Researcher: The target is a bacterial YgjP-like metallopeptidase domain-containing protein.

Target sequence: MKQEVKTTKQHFKRWTDDEEMRWSVQQWATRMGVKIPNIRFQMMENQWGTMTPSGWLALDPMLLTMPKELGEYVIVHELTHLLAPNHGKIFKLFLYAYMPDWEEREQKLQGYSTPRA

Starting minibinder: MSNYTADEYIELFLSQGDNEEKALEVMKDALKKAKKNNDIEFYIRIRKLAIKKGKDELRKQGYKVPN

Predicted structure:
């Protein structure tokens, strides 16, 4: 059995800076027909992003150092909460519709350690 | 072994009514088939229908969902 782990993910697109990620959030929110959230970057425990009750999207800045597709997944996942607040079949229906490969991205993201407080 | 055409997948998806679990299963299989066949039109069609279905199901459940 052979894996593609030999690659350092150098063939994946990278974030250039936090402004590019902020732009990506805006583009995804517009695409999904949801309100563009205010964004804050903050070190997080046990998660890479969250949507606060006040409508802020909190993102772990370590996402900026990862393949772009992983940060995009976190963005879409959190924005999907604005469509379907609960993690149920309707939430997954939206997630599959907007990002059909989301499971592959989540699996890759799980290979990264979340920061500790 | 599923061997549905794109149109058959669309009809099957639309026919699920409020059976969210079955609709999700059909969508997952349809996406896999569309990707395997490199069928861009089908890939887009099924995703758009899924968005509409999700919104319609939330409205049936009493949620106020933006258009």
């Amino acid at each position: 059995m052979k894996q593609e782990v030999k690659t350092t993910k150098q063939h994946f697109k990278r974030w250039t800076d936090d402004e590019e990620m902020r732009w990506s959030v805006q583009q995804w929110a517009t695409r999904m027909g949801v309100k563009i959230p205010n964004i804050r970057f903050q070190m997080m425990e046990n998660q890479w992003g969250t949507m606060t009750p006040s409508g802020w999207l909190a993102l772990d800045p370590m996402l900026l150092t990862m393949p772009k597709e992983l940060g995009e997944y976190v963005i879409v996942h959190e924005l999907t909460h604005l469509l379907a607040p609960n993690h149920g079949k309707i939430f997954k229906l939206f997630l599959y519709a907007y990002m059909p490969d989301w499971e592959e991205r989540e699996q890759k993201l799980q290979g990264y350690s979340t920061p500790r407080a | 072994m599923s061997n549905y055409t794109a149109d058959e997948y669309i009809e099957l998806f639309l026919s699920q009514g409020d059976n969210e679990e079955k609709a999700l299963e059909v969508m997952k299989d349809a996406l896999k088939k569309a990707k395997k066949n490199n069928d861009i039109e089908f890939y887009i069609r099924i995703r758009k229908l899924a968005i509409k279905k999700g919104k319609d199901e939330l409205r049936k459940q009493g949620y106020k969902v933006p258009n």

Modeller: Every structure and outcome here is a computed prediction of the interface, with nothing measured in a laboratory.

Researcher: What happens with L24->V and L31->I, both in the binder's second helix?

Modeller: The modelled interface deteriorates, so the starting sequence remains the working design. L24 lies against target K89, K92, L93 and Y96, whereas valine reaches only L93 and Y96. I31 keeps target P100 but loses Y96. Both replacements branch close to the backbone, and leucine's shape probably spans this surface better.

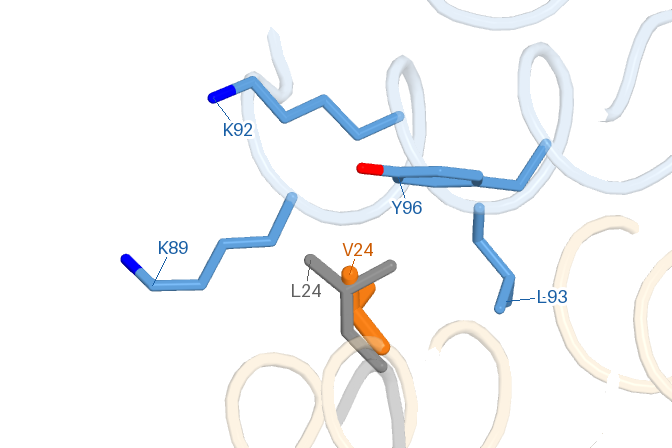
L24->V beside target K89, K92, L93 and Y96, with the old side chain gray, the new one orange and target residues blue. Each close-up shows one of several predicted models, with close polar atoms joined by dashes; the text goes by what most predictions agree on, which may be fewer bonds.

Researcher: And R47->K with K53->F, in the binder's third helix?

Modeller: This pair is expected to enhance affinity and becomes the working design. The contacts do not explain why. K47 still touches target A97 but gives up arginine's hydrogen bond to that backbone and its contact with P100. F53 has no steady partner, where lysine met target L93. Elsewhere, binder F13 and L14 gain backbone hydrogen bonds to target K89, while binder E21 and L24 leave it.

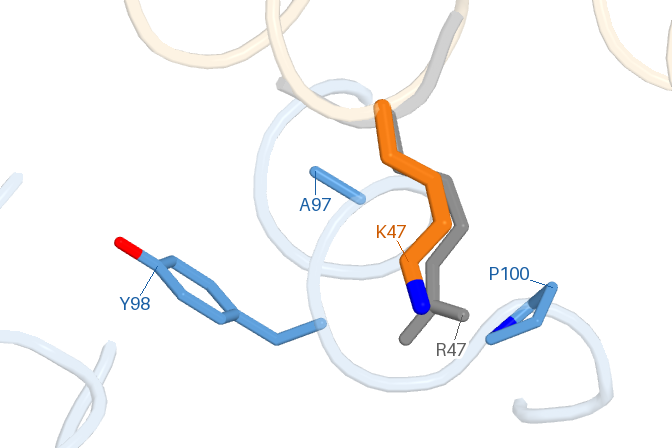
R47->K with target A97, Y98 and P100.

Researcher: Next come L24->Y and K28->E in the second helix, with A50->P and G54->E in the third.

Modeller: The modelled interface deteriorates severely, with no reliable placement of the binder, and the variant is dropped. In the working design, L24 touches target K92 and Y96, K28 forms a salt bridge with target E103, A50 meets L93, and G54 grazes I90, L93 and F94. Proline could disrupt the helix, E28 could repel E103, and E54 would put charge against a hydrophobic patch. Any of these might contribute.

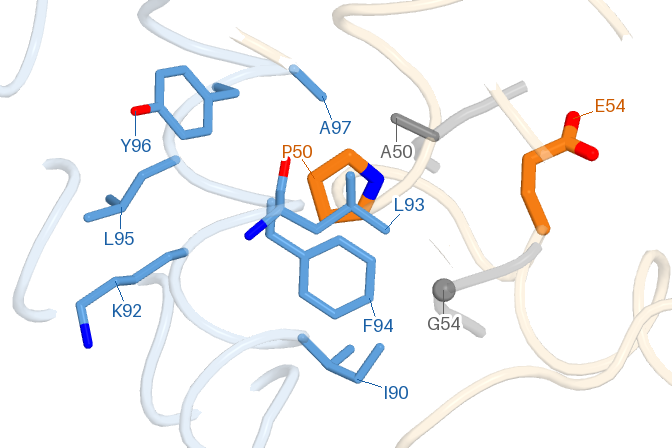
A50->P and G54->E laid onto the earlier pose, near target I90, L93, F94 and A97.

Researcher: How about K33->H in the second helix and G54->A in the third?

Modeller: The modelled interface improves, and both substitutions join the working design. Position 33 has no steady target contact either way. Alanine rests against target F94, which glycine only brushed. A methyl group plausibly fills a small gap and steadies the helix, although its effect is not isolated. Binder E20 regains target I90, and E21 and L24 return to K89, as binder F13 lets go.

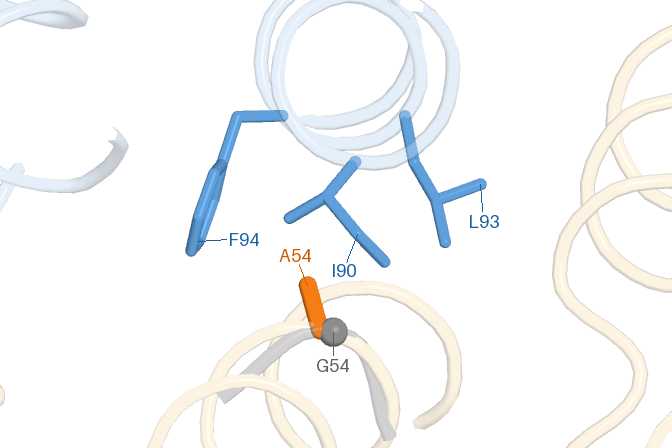
G54->A facing target I90, L93 and F94.

Researcher: What does L24->V do alongside A50->S?

Modeller: It is expected to reduce affinity sharply, so neither is kept. The binder shifts, and V24 holds only target K92, losing K89, L93 and Y96. S50 touches target A97 as well as L93, but brings a polar hydroxyl to nonpolar neighbours. Binder M27 also loses L93. The shorter side chain at 24 may again leave the second helix poorly supported.

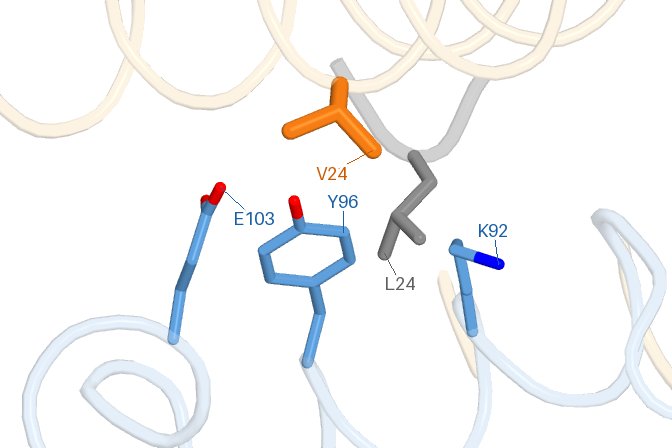
L24->V with the old binder laid onto the new pose, near target K92, Y96 and E103.

Researcher: Take K28->Y in the second helix and K55->M in the third.

Modeller: Predicted affinity falls, and both lysines stay. K28 touches target Y96, while tyrosine adds K92, L93 and a hydrogen bond to the K89 backbone. M55 meets target F94 just as lysine does. However, binder E20 loses target I90, E21 loses K89, and L24 loses K92. The ring may win its contacts by displacing its neighbours.

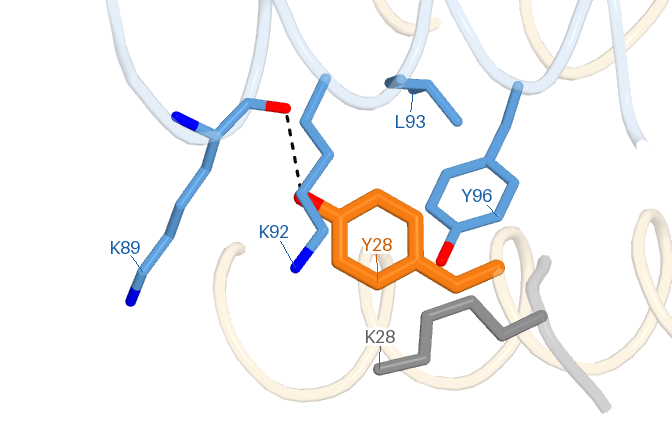
K28->Y among target K89, K92, L93 and Y96.

Researcher: Now S2->K near the binder's N-terminus, with Y43->F, E57->V and Q61->K in the third helix?

Modeller: Together they are expected to enhance affinity, and all are carried forward. F43 keeps tyrosine's contact with target P100, and V57 keeps glutamate's with I90. Neither new lysine has a steady partner, though Q61 skimmed target H87. Removing a hydroxyl and a charge beside nonpolar residues could explain the gain, but no single substitution can take the credit.

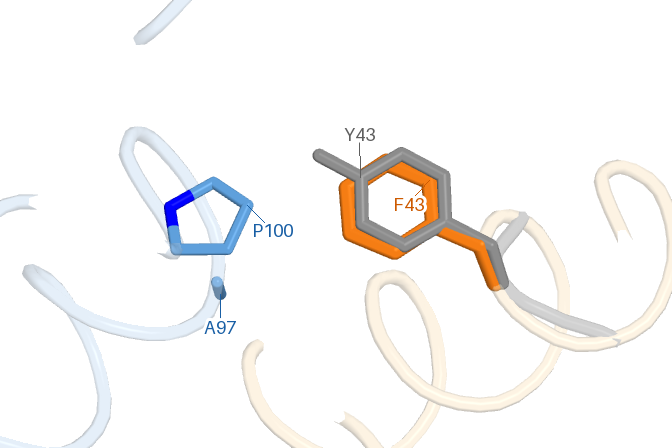
Y43->F near target A97 and P100.

Researcher: What about neighbouring arginines, A54->R and K55->R?

Modeller: The modelled interface deteriorates drastically, leaving no dependable pose, and the working design stands. There, A54 sits against target I90 and F94, and K55 lies along F94. A long, charged side chain probably cannot fit where alanine does, though the change at 55 may also matter.

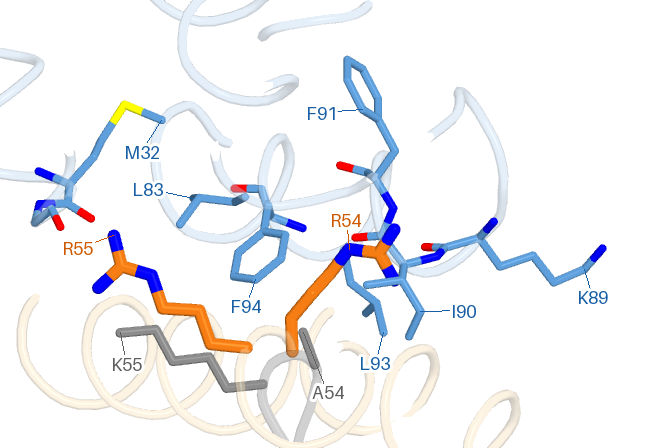
A54->R and K55->R laid onto the earlier pose, near target I90, L93 and F94.

Researcher: In the binder's C-terminal loop, how do Y63->L and P66->V fare?

Modeller: They are expected to reduce affinity and are set aside. Y63 rests on target P85 and P66 on target L83, while neither replacement holds a steady contact. Aromatic rings often stack well on proline, and the binder's own proline may keep the tail in position.

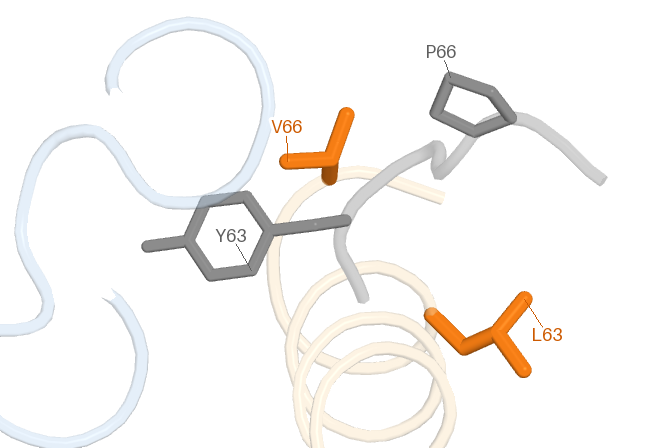
Y63->L and P66->V, with the old binder laid onto the new pose.

Researcher: And Q16->S in the first helix with E20->V in the second?

Modeller: The modelled interface is essentially unchanged, so the working design keeps Q16 and E20. Position 16 has no steady partner in either form. V20 touches target K89 and I90 just as glutamate does, suggesting that a negative charge is not essential there. Binder L58 loses target A84 with no evident overall cost.

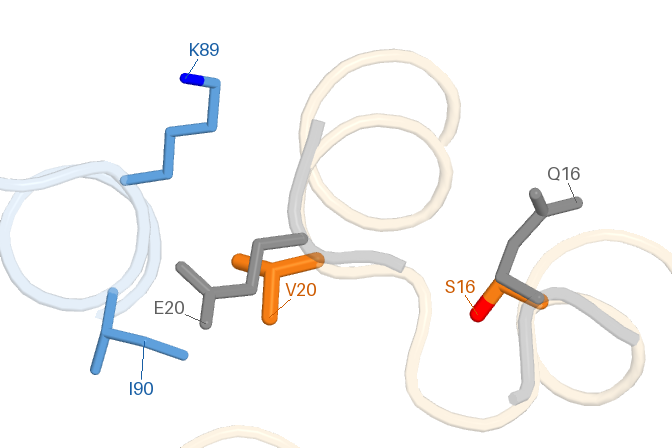
E20->V and Q16->S, with target K89 and I90.

Researcher: Suppose the substitutions are E20->K and F53->V.

Modeller: Expected affinity drops steeply, and the pair is discarded. K20 loses target K89 and I90, and V53 loses target L93, which F53 touches in the working design. Binder E21 and L24 also come away from K89. Lysine at 20 may be repelled by that target lysine, and valine may be too short to reach L93.

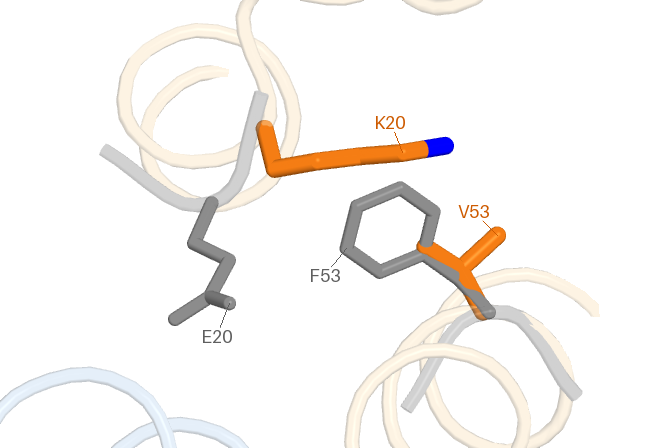
E20->K and F53->V, with the old binder laid onto the new pose.

Researcher: What follows from E20->I, plus F43->L, A50->E and A54->L along the third helix?

Modeller: A large deterioration of the modelled interface, with no trustworthy pose, so nothing carries over. In the working design, E20 meets target K89 and I90, F43 meets P100, A50 grazes A97, and A54 fits against I90 and F94. Since valine is tolerated at 20, crowding by L54 and a buried charge at 50 seem likelier causes than isoleucine.

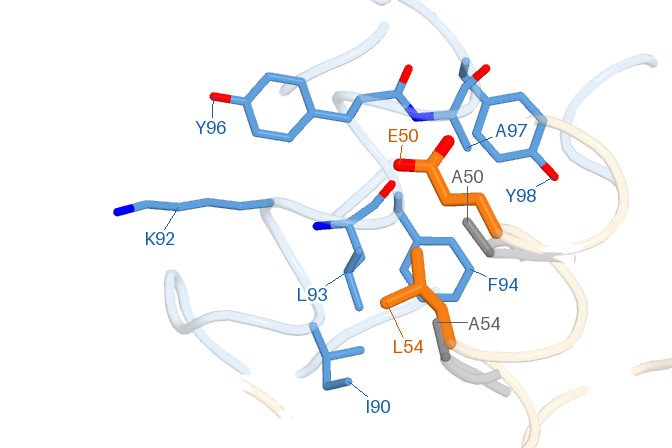
A54->L and A50->E laid onto the earlier pose, near target I90, L93, F94 and A97.

Researcher: Consider E21->D, L24->Q, F43->L and L58->A.

Modeller: This variant is expected to reduce affinity greatly and is not adopted. D21 forms a salt bridge with target K89, which glutamate simply lay against. But Q24 retains only L93 from leucine's patch, L43 loses target P100, and A58 keeps F94 while losing A84 and I90. The new charge pair apparently cannot make up for so much lost packing.

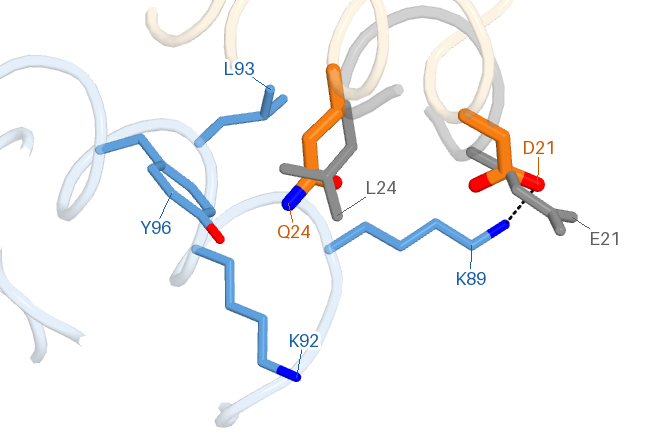
L24->Q and E21->D beside target K89, K92, L93 and Y96.

Researcher: How does L31->Y with V57->D turn out?

Modeller: The modelled interface deteriorates markedly, and the working design is retained. Y31 keeps target P100 but loses Y96. D57 still touches target I90, now setting a carboxylate against a hydrocarbon side chain, which is probably costly. Binder K35 gains a salt bridge with target E104, without rescuing the variant.

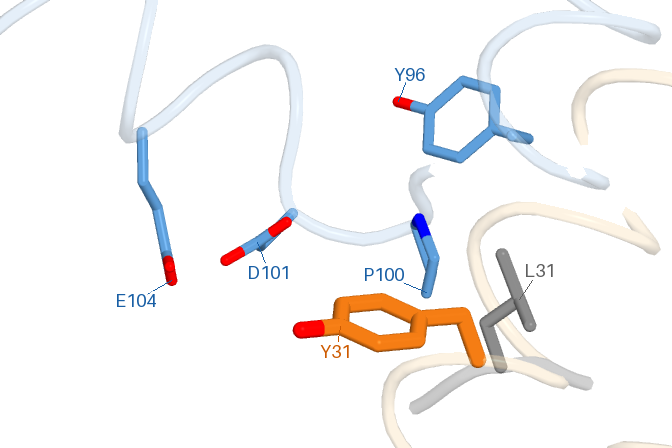
L31->Y near target Y96, P100, D101 and E104.

Researcher: And E21->D, L31->V, F53->E and P66->R?

Modeller: Predicted affinity falls a long way, and the binder has no credible placement, so these are left out. The original residues touch target K89, Y96 with P100, L93, and L83, respectively. Shortening 31 and putting charges at 53 and 66 could undermine several nonpolar contacts at once, but the causes cannot be separated.

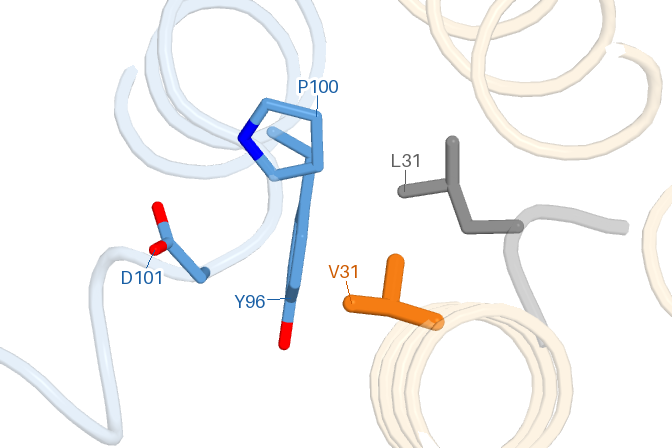
L31->V near target Y96, P100 and D101.

Researcher: What about E21->R, L24->V, K47->M and P66->D?

Modeller: The modelled interface deteriorates heavily, and the working design holds. R21 still touches target K89, now pairing like charges, and M47 keeps target A97. V24 loses target K92 and Y96, and D66 loses L83. Binder E20 also leaves K89 and I90, and M27 leaves Y96. Weaker packing along the second helix and tail is a plausible cause.

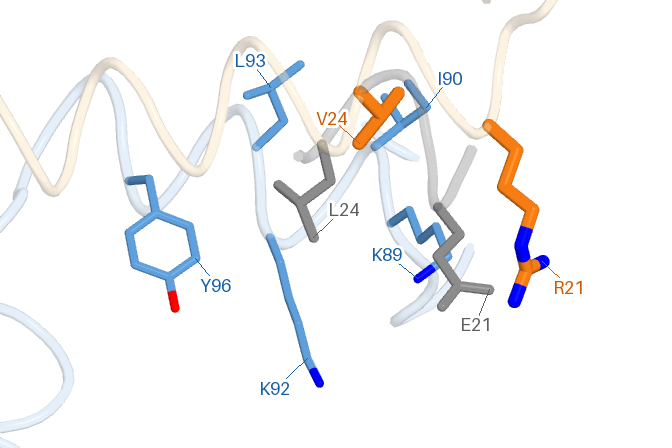
L24->V and E21->R among target K89, I90, K92, L93 and Y96.

Researcher: Which design comes out best overall?

Modeller: The one carrying S2->K, K33->H, Y43->F, R47->K, K53->F, G54->A, E57->V and Q61->K. Its interface is confidently predicted and is expected to enhance affinity greatly over the start.

Final sequence: MKNYTADEYIELFLSQGDNEEKALEVMKDALKHAKKNNDIEFFIRIKKLAIKFAKDVLRKKGYKVPN

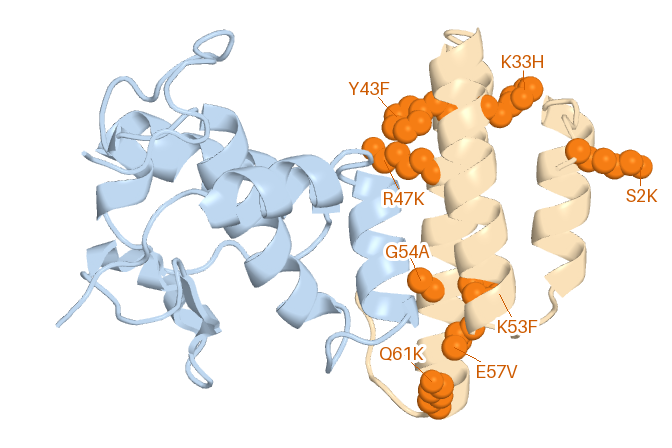
The whole final complex, with the target pale blue, the binder pale orange and side chains that differ from the start as orange spheres.

Researcher: What does this target want from a binder?

Modeller: The predictions favor nonpolar packing along the target's helical face from K89 to Y98, extending to P100. On the binder's second helix, that means leucine at 24 and 31, flanking M27, to cover target L93, Y96 and P100. Glutamate suits 20 and 21 beside target K89, though valine is tolerated at 20.

On the third helix, they favor a small alanine at 54 and hydrophobic V57 and L58 against target I90 and F94, with F53 on L93, I51 on A97 and Y98, and F43 on P100. In the tail, binder Y63 and P66 cover target P85 and L83.

They disfavor replacing either leucine at 24 or 31, bulk or charge at 50 and 54, acidic residues at 53 and 57, and positive charge facing target K89. An added hydrogen bond or salt bridge does not appear to repay lost packing. Because these substitutions come in groups, each preference for a single position remains an inference.